# Nanobody variants against the mRNA interferase toxin YafQ

Target, bacterial YafQ: MRTIEYSTRFKKDYKRESKGQYRKTLDADLEAVLSLLLSDTPLPTKYKDHILIGNWGNYRECHIKPDLLLIYQLPDENTLSLARLGSHSELFS

Starting nanobody binder, numbered sequentially along its chain: EVQLVESGGGLVQPGGSLTLSCAASGSTSGILFSAWYRQAPGKKRELVAGIFKNGITYYMDSVKGRFTISRDNAKNSVYLQMNSLRAEDTAVYYCAALHLSSRDVADYWGQGTLVTVSS

Predicted structure:
């Protein structure tokens, strides 16, 4: 079971998204994915969970919505670190 | 701007029971996840049990079947029922809440309540 950590940038990302197009479903979507990650349950295929490369080496990305991404890291067996939340263009442009 | 106050800790014999309570006040509508953590001397803090706003619960393996987390939304309170207590359950227990809202993204912690299981 893991402790949740989140970055200053994730906090800003969440605040932006909580006012955006997904605002009505964002919390429920986060609950679903965080519940799986905290319990070390493999994410279902719909999340398209995968490792990132390049500057994001050792981070993972999953799709909360087709164009709403969570970037996170599992730095050790006791930690879930939330790094970014946003669209492809917001996170990778 | 969420305050968490724990109560219910104390000294209990092995096999005994305790109920921990965590009362939340302030901007409680933004709490997404409430949890009990514990920390024994010289050990890392560990997540014991948690409950999401949607009702999904978690338990660490060693407490499954013995501990039950529950929530009373009318009282803004989260409870940990601990049964069949063992010496290894001795720790300071902390209530924590993950708060996510457009104005505040933070985790909040209570002061801790000591549970001692000793014969």
């Amino acid at each position: 079971m893991r402790t949740i950590e989140y970055s200053t940038r994730f906090k800003k990302d969440y605040k932006r998204e909580s006012k955006g197009q997904y605002r009505k479903t964002l919390d429920a979507d986060l609950e679903a994915v965080l519940s799986l990650l905290l319990s070390d349950t493999p994410l279902p295929t719909k999340y398209k969970d995968h490792i990132l490369i390049g500057n994001w080496g050792n981070y993972r990305e999953c799709h909360i919505k087709p164009d709403l991404l969570l970037i996170y890291q599992l730095p050790d067996e006791n930690t879930l670190s939330l790094a970014r939340l946003g669209s492809h263009s917001e996170l990778f442009s | 701007e969420v305050q968490l106050v724990e109560s219910g800790g104390g000294l209990v014999q092995p096999g005994g029971s305790l109920t921990l309570s965590c009362a939340a006040s302030g901007s409680t509508s933004g709490i997404l996840f409430s949890a009990w953590y514990r920390q024994a001397p010289g050990k890392k803090r560990e997540l014991v049990a948690g409950i999401f706003k949607n009702g999904i619960t978690y338990y660490m393996d060693s407490v499954k079947g013995r501990f039950t987390i529950s929530r009373d939304n009318a009282k803004n309170s989260v409870y940990l029922q601990m049964n069949s207590l063992r010496a290894e359950d001795t720790a300071v227990y902390y209530c924590a809440a993950l708060h996510l809202s457009s104005r505040d993204v933070a985790d909040y912690w209570g002061q801790g309540t000591l549970v001692t299981v000793s014969s």

All structures here are computed, so every binding effect is a prediction rather than a measurement.

## Design 1

Problem: Would you expect L100M to destabilise the binder–target complex?

Solution: No, predicted stability stays about the same, so the starting nanobody remains the baseline. In the binder's CDR3 loop, Leu100 rests against the target's helical Tyr14. Methionine, also hydrophobic, keeps that contact and reaches target Phe10, without evident benefit.

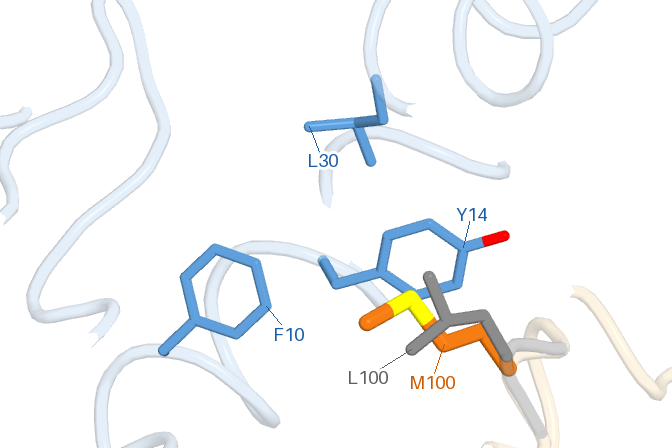
L100M is shown with the old side chain gray, the new one orange, and target Phe10, Tyr14 and Leu30 blue. Dashes in these pictures mark polar contacts in a single prediction; the discussion ignores those that don't recur across predictions.

## Design 2

Problem: Is predicted binding lower or higher after R103K?

Solution: Neither; it is essentially the same, and the baseline stands. Either residue at this CDR3 position only grazes target Lys15, so exchanging one positive side chain for another probably matters little.

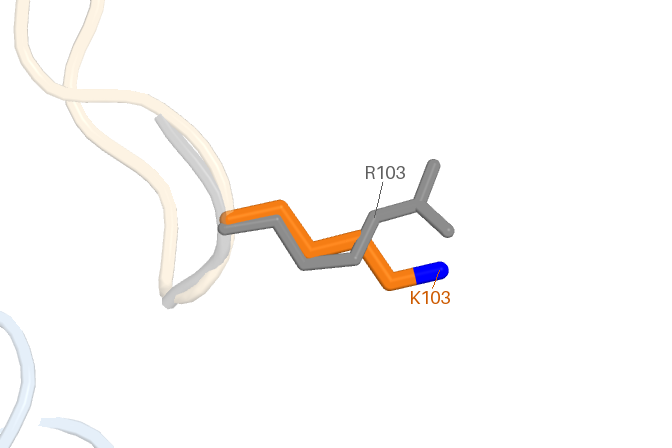
R103K is shown with no target residue near enough to draw.

## Design 3

Problem: Is predicted binding preserved in the L32N variant?

Solution: No, it is reduced, and leucine stays. In CDR1, Leu32 lies against the target's helical Asp27 and Glu31. Asparagine may offer too little surface to cover them, though the variant cannot be placed reliably enough to tell.

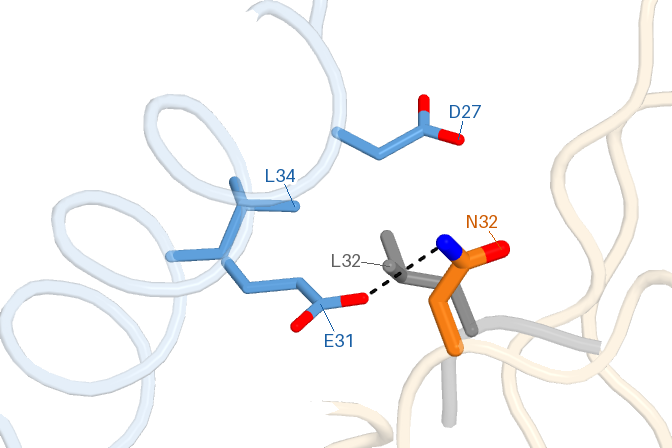
L32N appears beside target Asp27, Glu31 and Leu34.

## Design 4

Problem: Is F52V predicted to be affinity-enhancing, affinity-reducing or affinity-neutral?

Solution: Affinity-reducing in the model, so it is dropped. The CDR2 ring of Phe52 covers Glu31, Leu34, Ser35 and Leu38 along a target helix. Valine is probably too small to span this patch, but its position is uncertain.

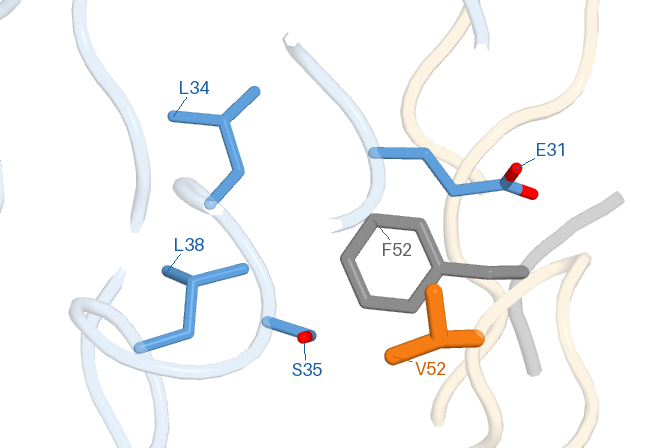
F52V is shown with target Glu31, Leu34, Ser35 and Leu38.

## Design 5

Problem: Is the L32V variant worth pursuing for binding?

Solution: No, it is predicted to bind worse than the baseline. No dependable structure emerges, but valine is shorter than binder Leu32 and may not reach target Asp27 and Glu31. Hydrophobicity alone seems insufficient here.

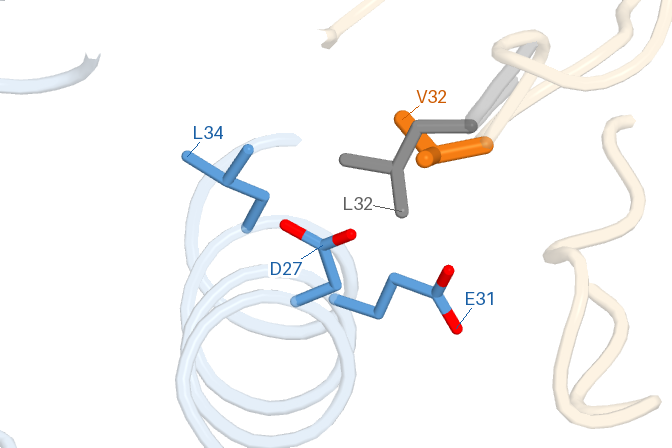
L32V appears with target Asp27, Glu31 and Leu34.

## Design 6

Problem: Would you expect D107T to destabilise the complex?

Solution: No, the complex is predicted to be greatly stabilised, and this becomes the baseline. In CDR3, Asp107 makes a backbone hydrogen bond to Tyr6 on a target strand. Threonine keeps it and adds another hydrogen bond to that residue, while binder Ala106 loses its own. This exchange hardly explains so large a gain; an uncharged, β-branched residue may simply sit better alongside a strand.

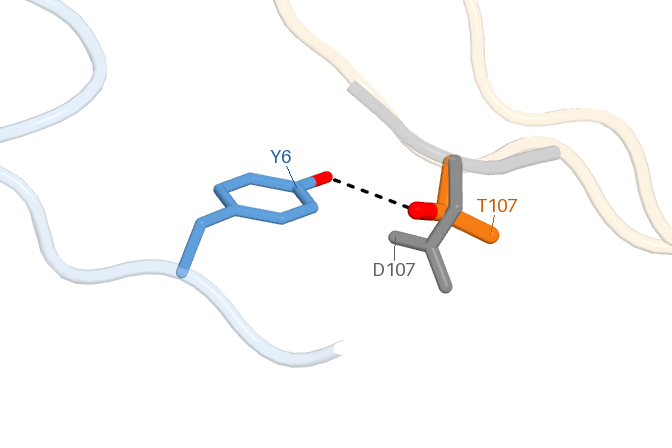
D107T is shown beside target Tyr6.

## Design 7

Problem: Is predicted binding lower or higher after F52R?

Solution: Much lower, so binder Phe52 stays. The variant has no trustworthy docked arrangement. Plausibly, a flexible, charged arginine is a poor substitute for a flat ring against the target's hydrophobic Leu34 and Leu38.

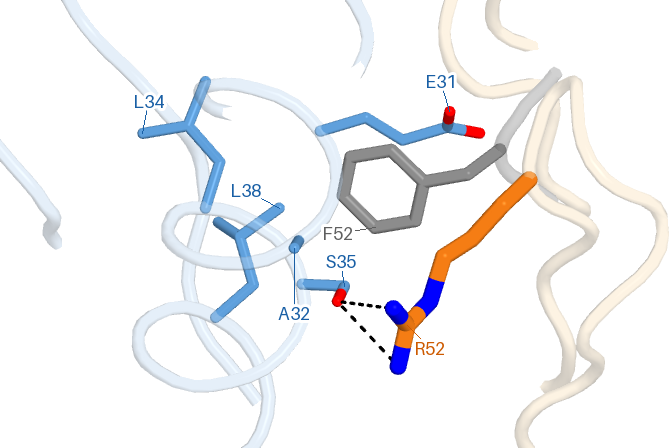
F52R appears with target Glu31, Ala32, Leu34, Ser35 and Leu38.

## Design 8

Problem: Is predicted binding preserved in the Y58V variant?

Solution: Preserved and improved, so Y58V joins D107T in the baseline. In CDR2, Tyr58 touches target Met1, Leu38 and Ser39 and hydrogen-bonds to the Met1 backbone. Valine retains only the packing against Met1, so the contacts do not explain the gain.

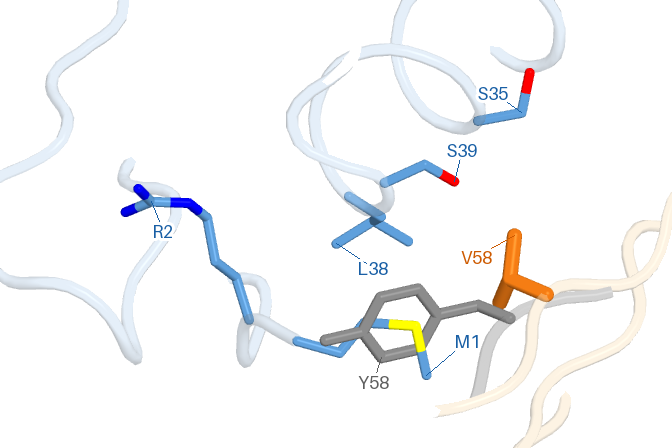
Y58V is shown with target Met1, Arg2, Ser35, Leu38 and Ser39.

## Design 9

Problem: Would you categorise L100Y as affinity-enhancing, affinity-reducing or affinity-neutral?

Solution: It is predicted to be strongly affinity-reducing and is dropped. Tyrosine keeps leucine's contact with target Tyr14 and adds Phe10 and Leu30. Binder Ala106 regains its backbone bond, but binder Phe33, Lys53 and Leu98 lose contacts with target Ile4, Glu31 and Tyr6, respectively. The bulky ring may push the interface out of alignment.

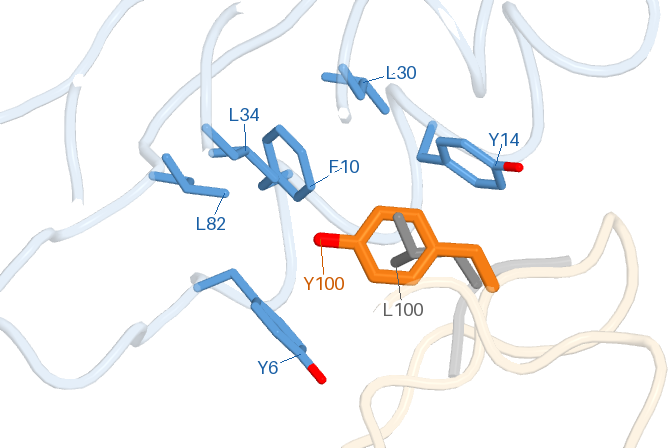
L100Y appears among target residues including Phe10, Tyr14 and Leu30.

## Design 10

Problem: Is K53G+Y59M+S102G worth pursuing for binding?

Solution: No, it is predicted to bind far worse than the baseline. In CDR2, position 53 keeps its backbone bond to target Glu31, and position 59 still just brushes target Met1. In CDR3, Gly102 trades serine's contact with target Lys19 for a backbone bond to Ser18. Binder Asp104 gains a salt bridge to target Lys11, while some CDR3 packing disappears. The glycines may loosen the loops, but no mutation can be singled out.

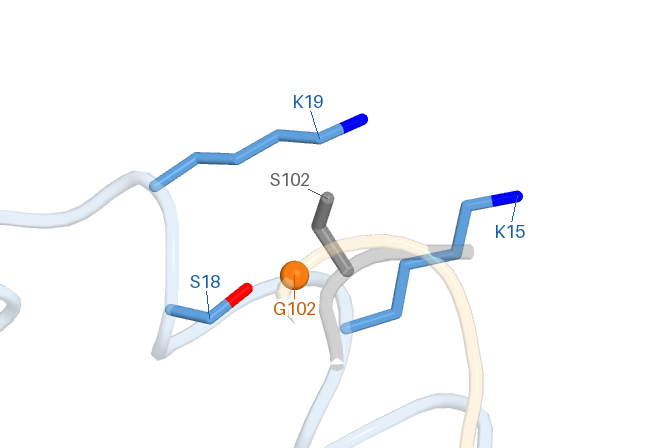
S102G is shown with target Lys15, Ser18 and Lys19.

## Design 11

Problem: Would you expect F52Y+I56L+D104E to destabilise the complex?

Solution: Yes, it is likely severely destabilised, and the baseline stands. Beforehand, binder Phe52 covers its helical patch, nearby Ile56 touches target Ser35, and CDR3's Asp104 skims target Lys15. Each mutation looks conservative, yet together they leave the binder's placement uncertain and the cause unresolved.

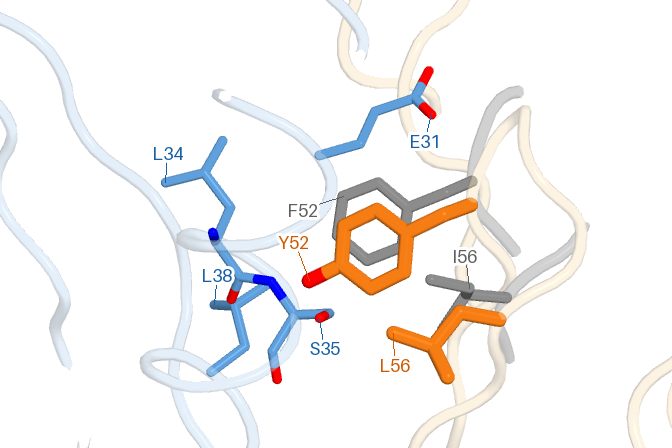
F52Y+I56L appears with target Glu31, Leu34, Ser35 and Leu38.

## Design 12

Problem: Is predicted binding lower or higher after L98Y?

Solution: Lower, so leucine stays. In CDR3, Leu98 sits against the target strand at Ile4 and Tyr6. Tyrosine keeps both contacts and adds a hydrogen bond to the Ile4 backbone. The contacts do not account for the loss; a larger, more polar group may fit less comfortably.

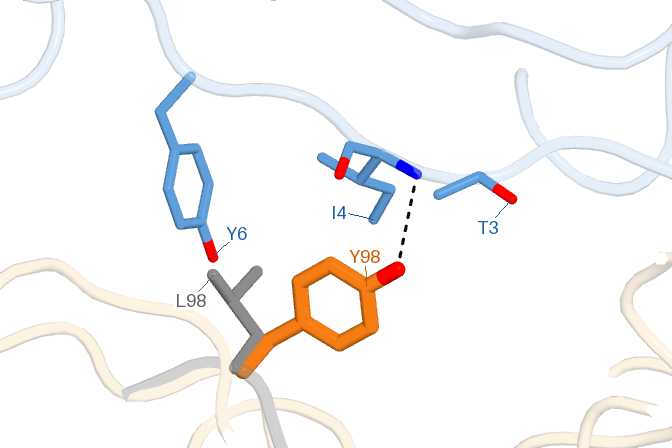
L98Y is shown with target Thr3, Ile4 and Tyr6.

## Design 13

Problem: Is predicted binding preserved in the L32F variant?

Solution: Yes, essentially preserved, and the baseline is unchanged. Phenylalanine keeps leucine's contacts with target Asp27 and Glu31 and extends to Leu30 and Leu34, while binder Lys53 loses its backbone bond. This position seems to tolerate larger side chains better than smaller ones.

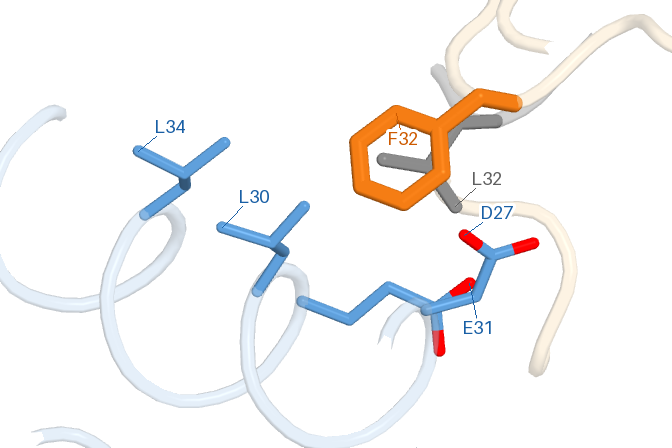
L32F appears with target Asp27, Leu30, Glu31 and Leu34.

## Design 14

Problem: Is L32R+N54S+L100M predicted to be affinity-enhancing, affinity-reducing or affinity-neutral?

Solution: Affinity-enhancing in the model, and all three mutations enter the baseline. Binder Arg32 forms salt bridges with target Asp27 and Glu31, where leucine only made packing contacts. In CDR2, Ser54 keeps asparagine's backbone bond to target Glu31 and replaces its packing with a hydrogen bond. Binder Met100 still meets target Tyr14, and binder Leu47 and Val58 broaden their contacts. Charge pairing is a plausible contributor, but neither L32R nor N54S is tested alone.

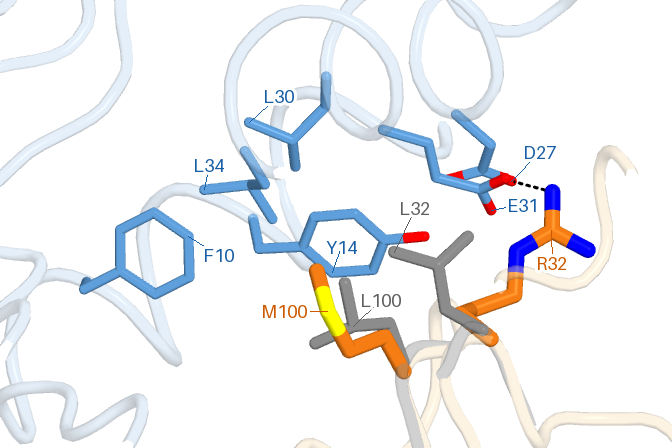
L32R+L100M is shown with target residues including Tyr14, Asp27 and Glu31.

## Design 15

Problem: Is S102G+A106G+T107D worth pursuing for binding?

Solution: No, predicted binding is far worse, and these CDR3 mutations are dropped. Gly102 loses serine's close contact with target Lys19, while position 106 stays marginal. Binder Leu98 also leaves target Ile4, and binder Val105 loses a backbone bond to target Lys11. Binder Asp107 hydrogen-bonds to target Tyr6 as threonine does, so its restored charge or the glycines' flexibility may be at fault; the effects cannot be separated.

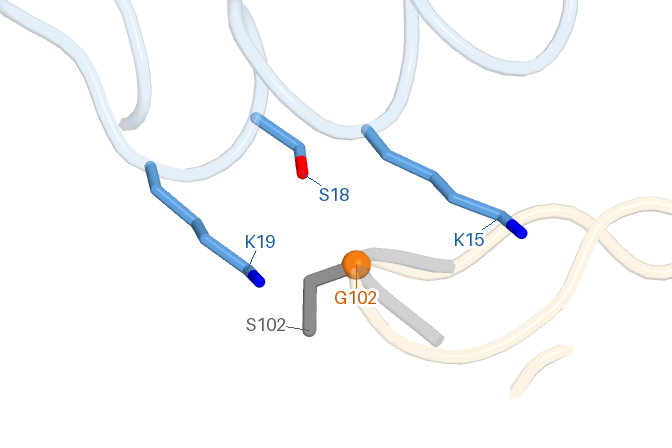
S102G appears beside target Lys15, Ser18 and Lys19.

## Design 16

Problem: Would you expect Y59F+L98N+S102F to destabilise the complex?

Solution: Yes, it is likely destabilised, and the baseline stands. Binder position 59 remains peripheral, and Phe102 meets target Lys19 as serine does. Binder Asn98 exchanges packing against target Ile4 and Tyr6 for a hydrogen bond to Tyr6, and binder Thr107 loses its backbone bond. A disturbed fit along the strand could explain this, though no mutation is isolated.

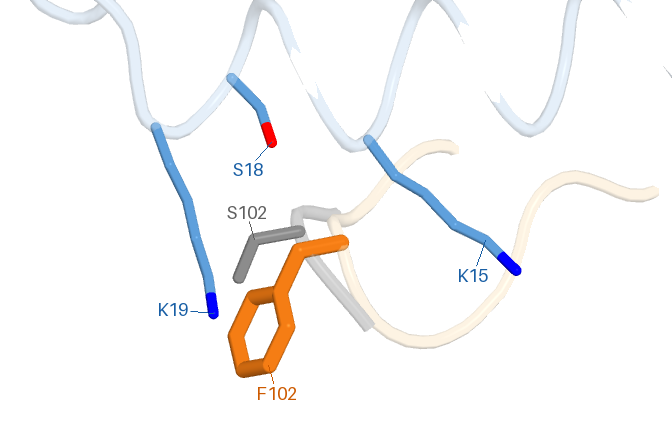
S102F is shown with target Lys15, Ser18 and Lys19.

## What YafQ wants from a binder

Design 14, carrying L32R+N54S+Y58V+L100M+D107T, is the best overall. Its interface is confidently modelled, and it is predicted to bind far better than the start.

Final sequence: EVQLVESGGGLVQPGGSLTLSCAASGSTSGIRFSAWYRQAPGKKRELVAGIFKSGITVYMDSVKGRFTISRDNAKNSVYLQMNSLRAEDTAVYYCAALHMSSRDVATYWGQGTLVTVSS

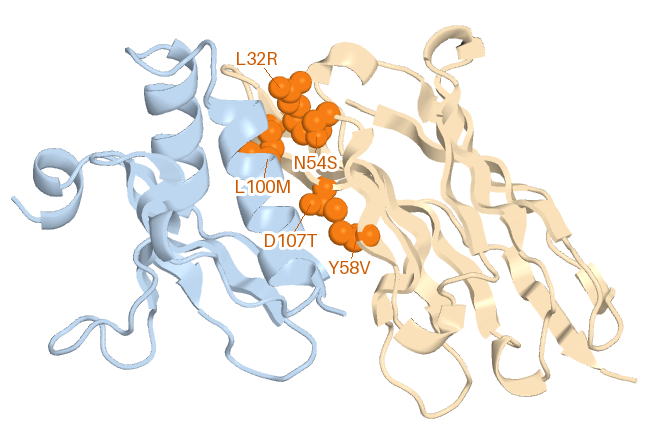
The final complex shows the target in pale blue, the binder in pale orange, and side chains differing from the start as orange spheres.

Along the target helix spanning Asp27 to Leu38, the predictions favor phenylalanine at binder position 52 and a sizeable side chain at 32. Leucine and phenylalanine perform alike at 32, while the best design pairs Arg32 and Ser54 with the target's acidic residues. Beside target Met1, valine is preferred to tyrosine at binder position 58.

At the target strand bearing Ile4 and Tyr6, the predictions favor hydrophobic leucine at binder position 98 and, strongly, uncharged threonine over aspartate at 107. Against target Tyr14, either leucine or methionine suits binder position 100.

The predictions disfavor valine or arginine at binder position 52, valine or asparagine at 32, and tyrosine at 98 or 100, even though tyrosine adds contacts. New loop glycines also deserve caution, though they are tested only in combinations.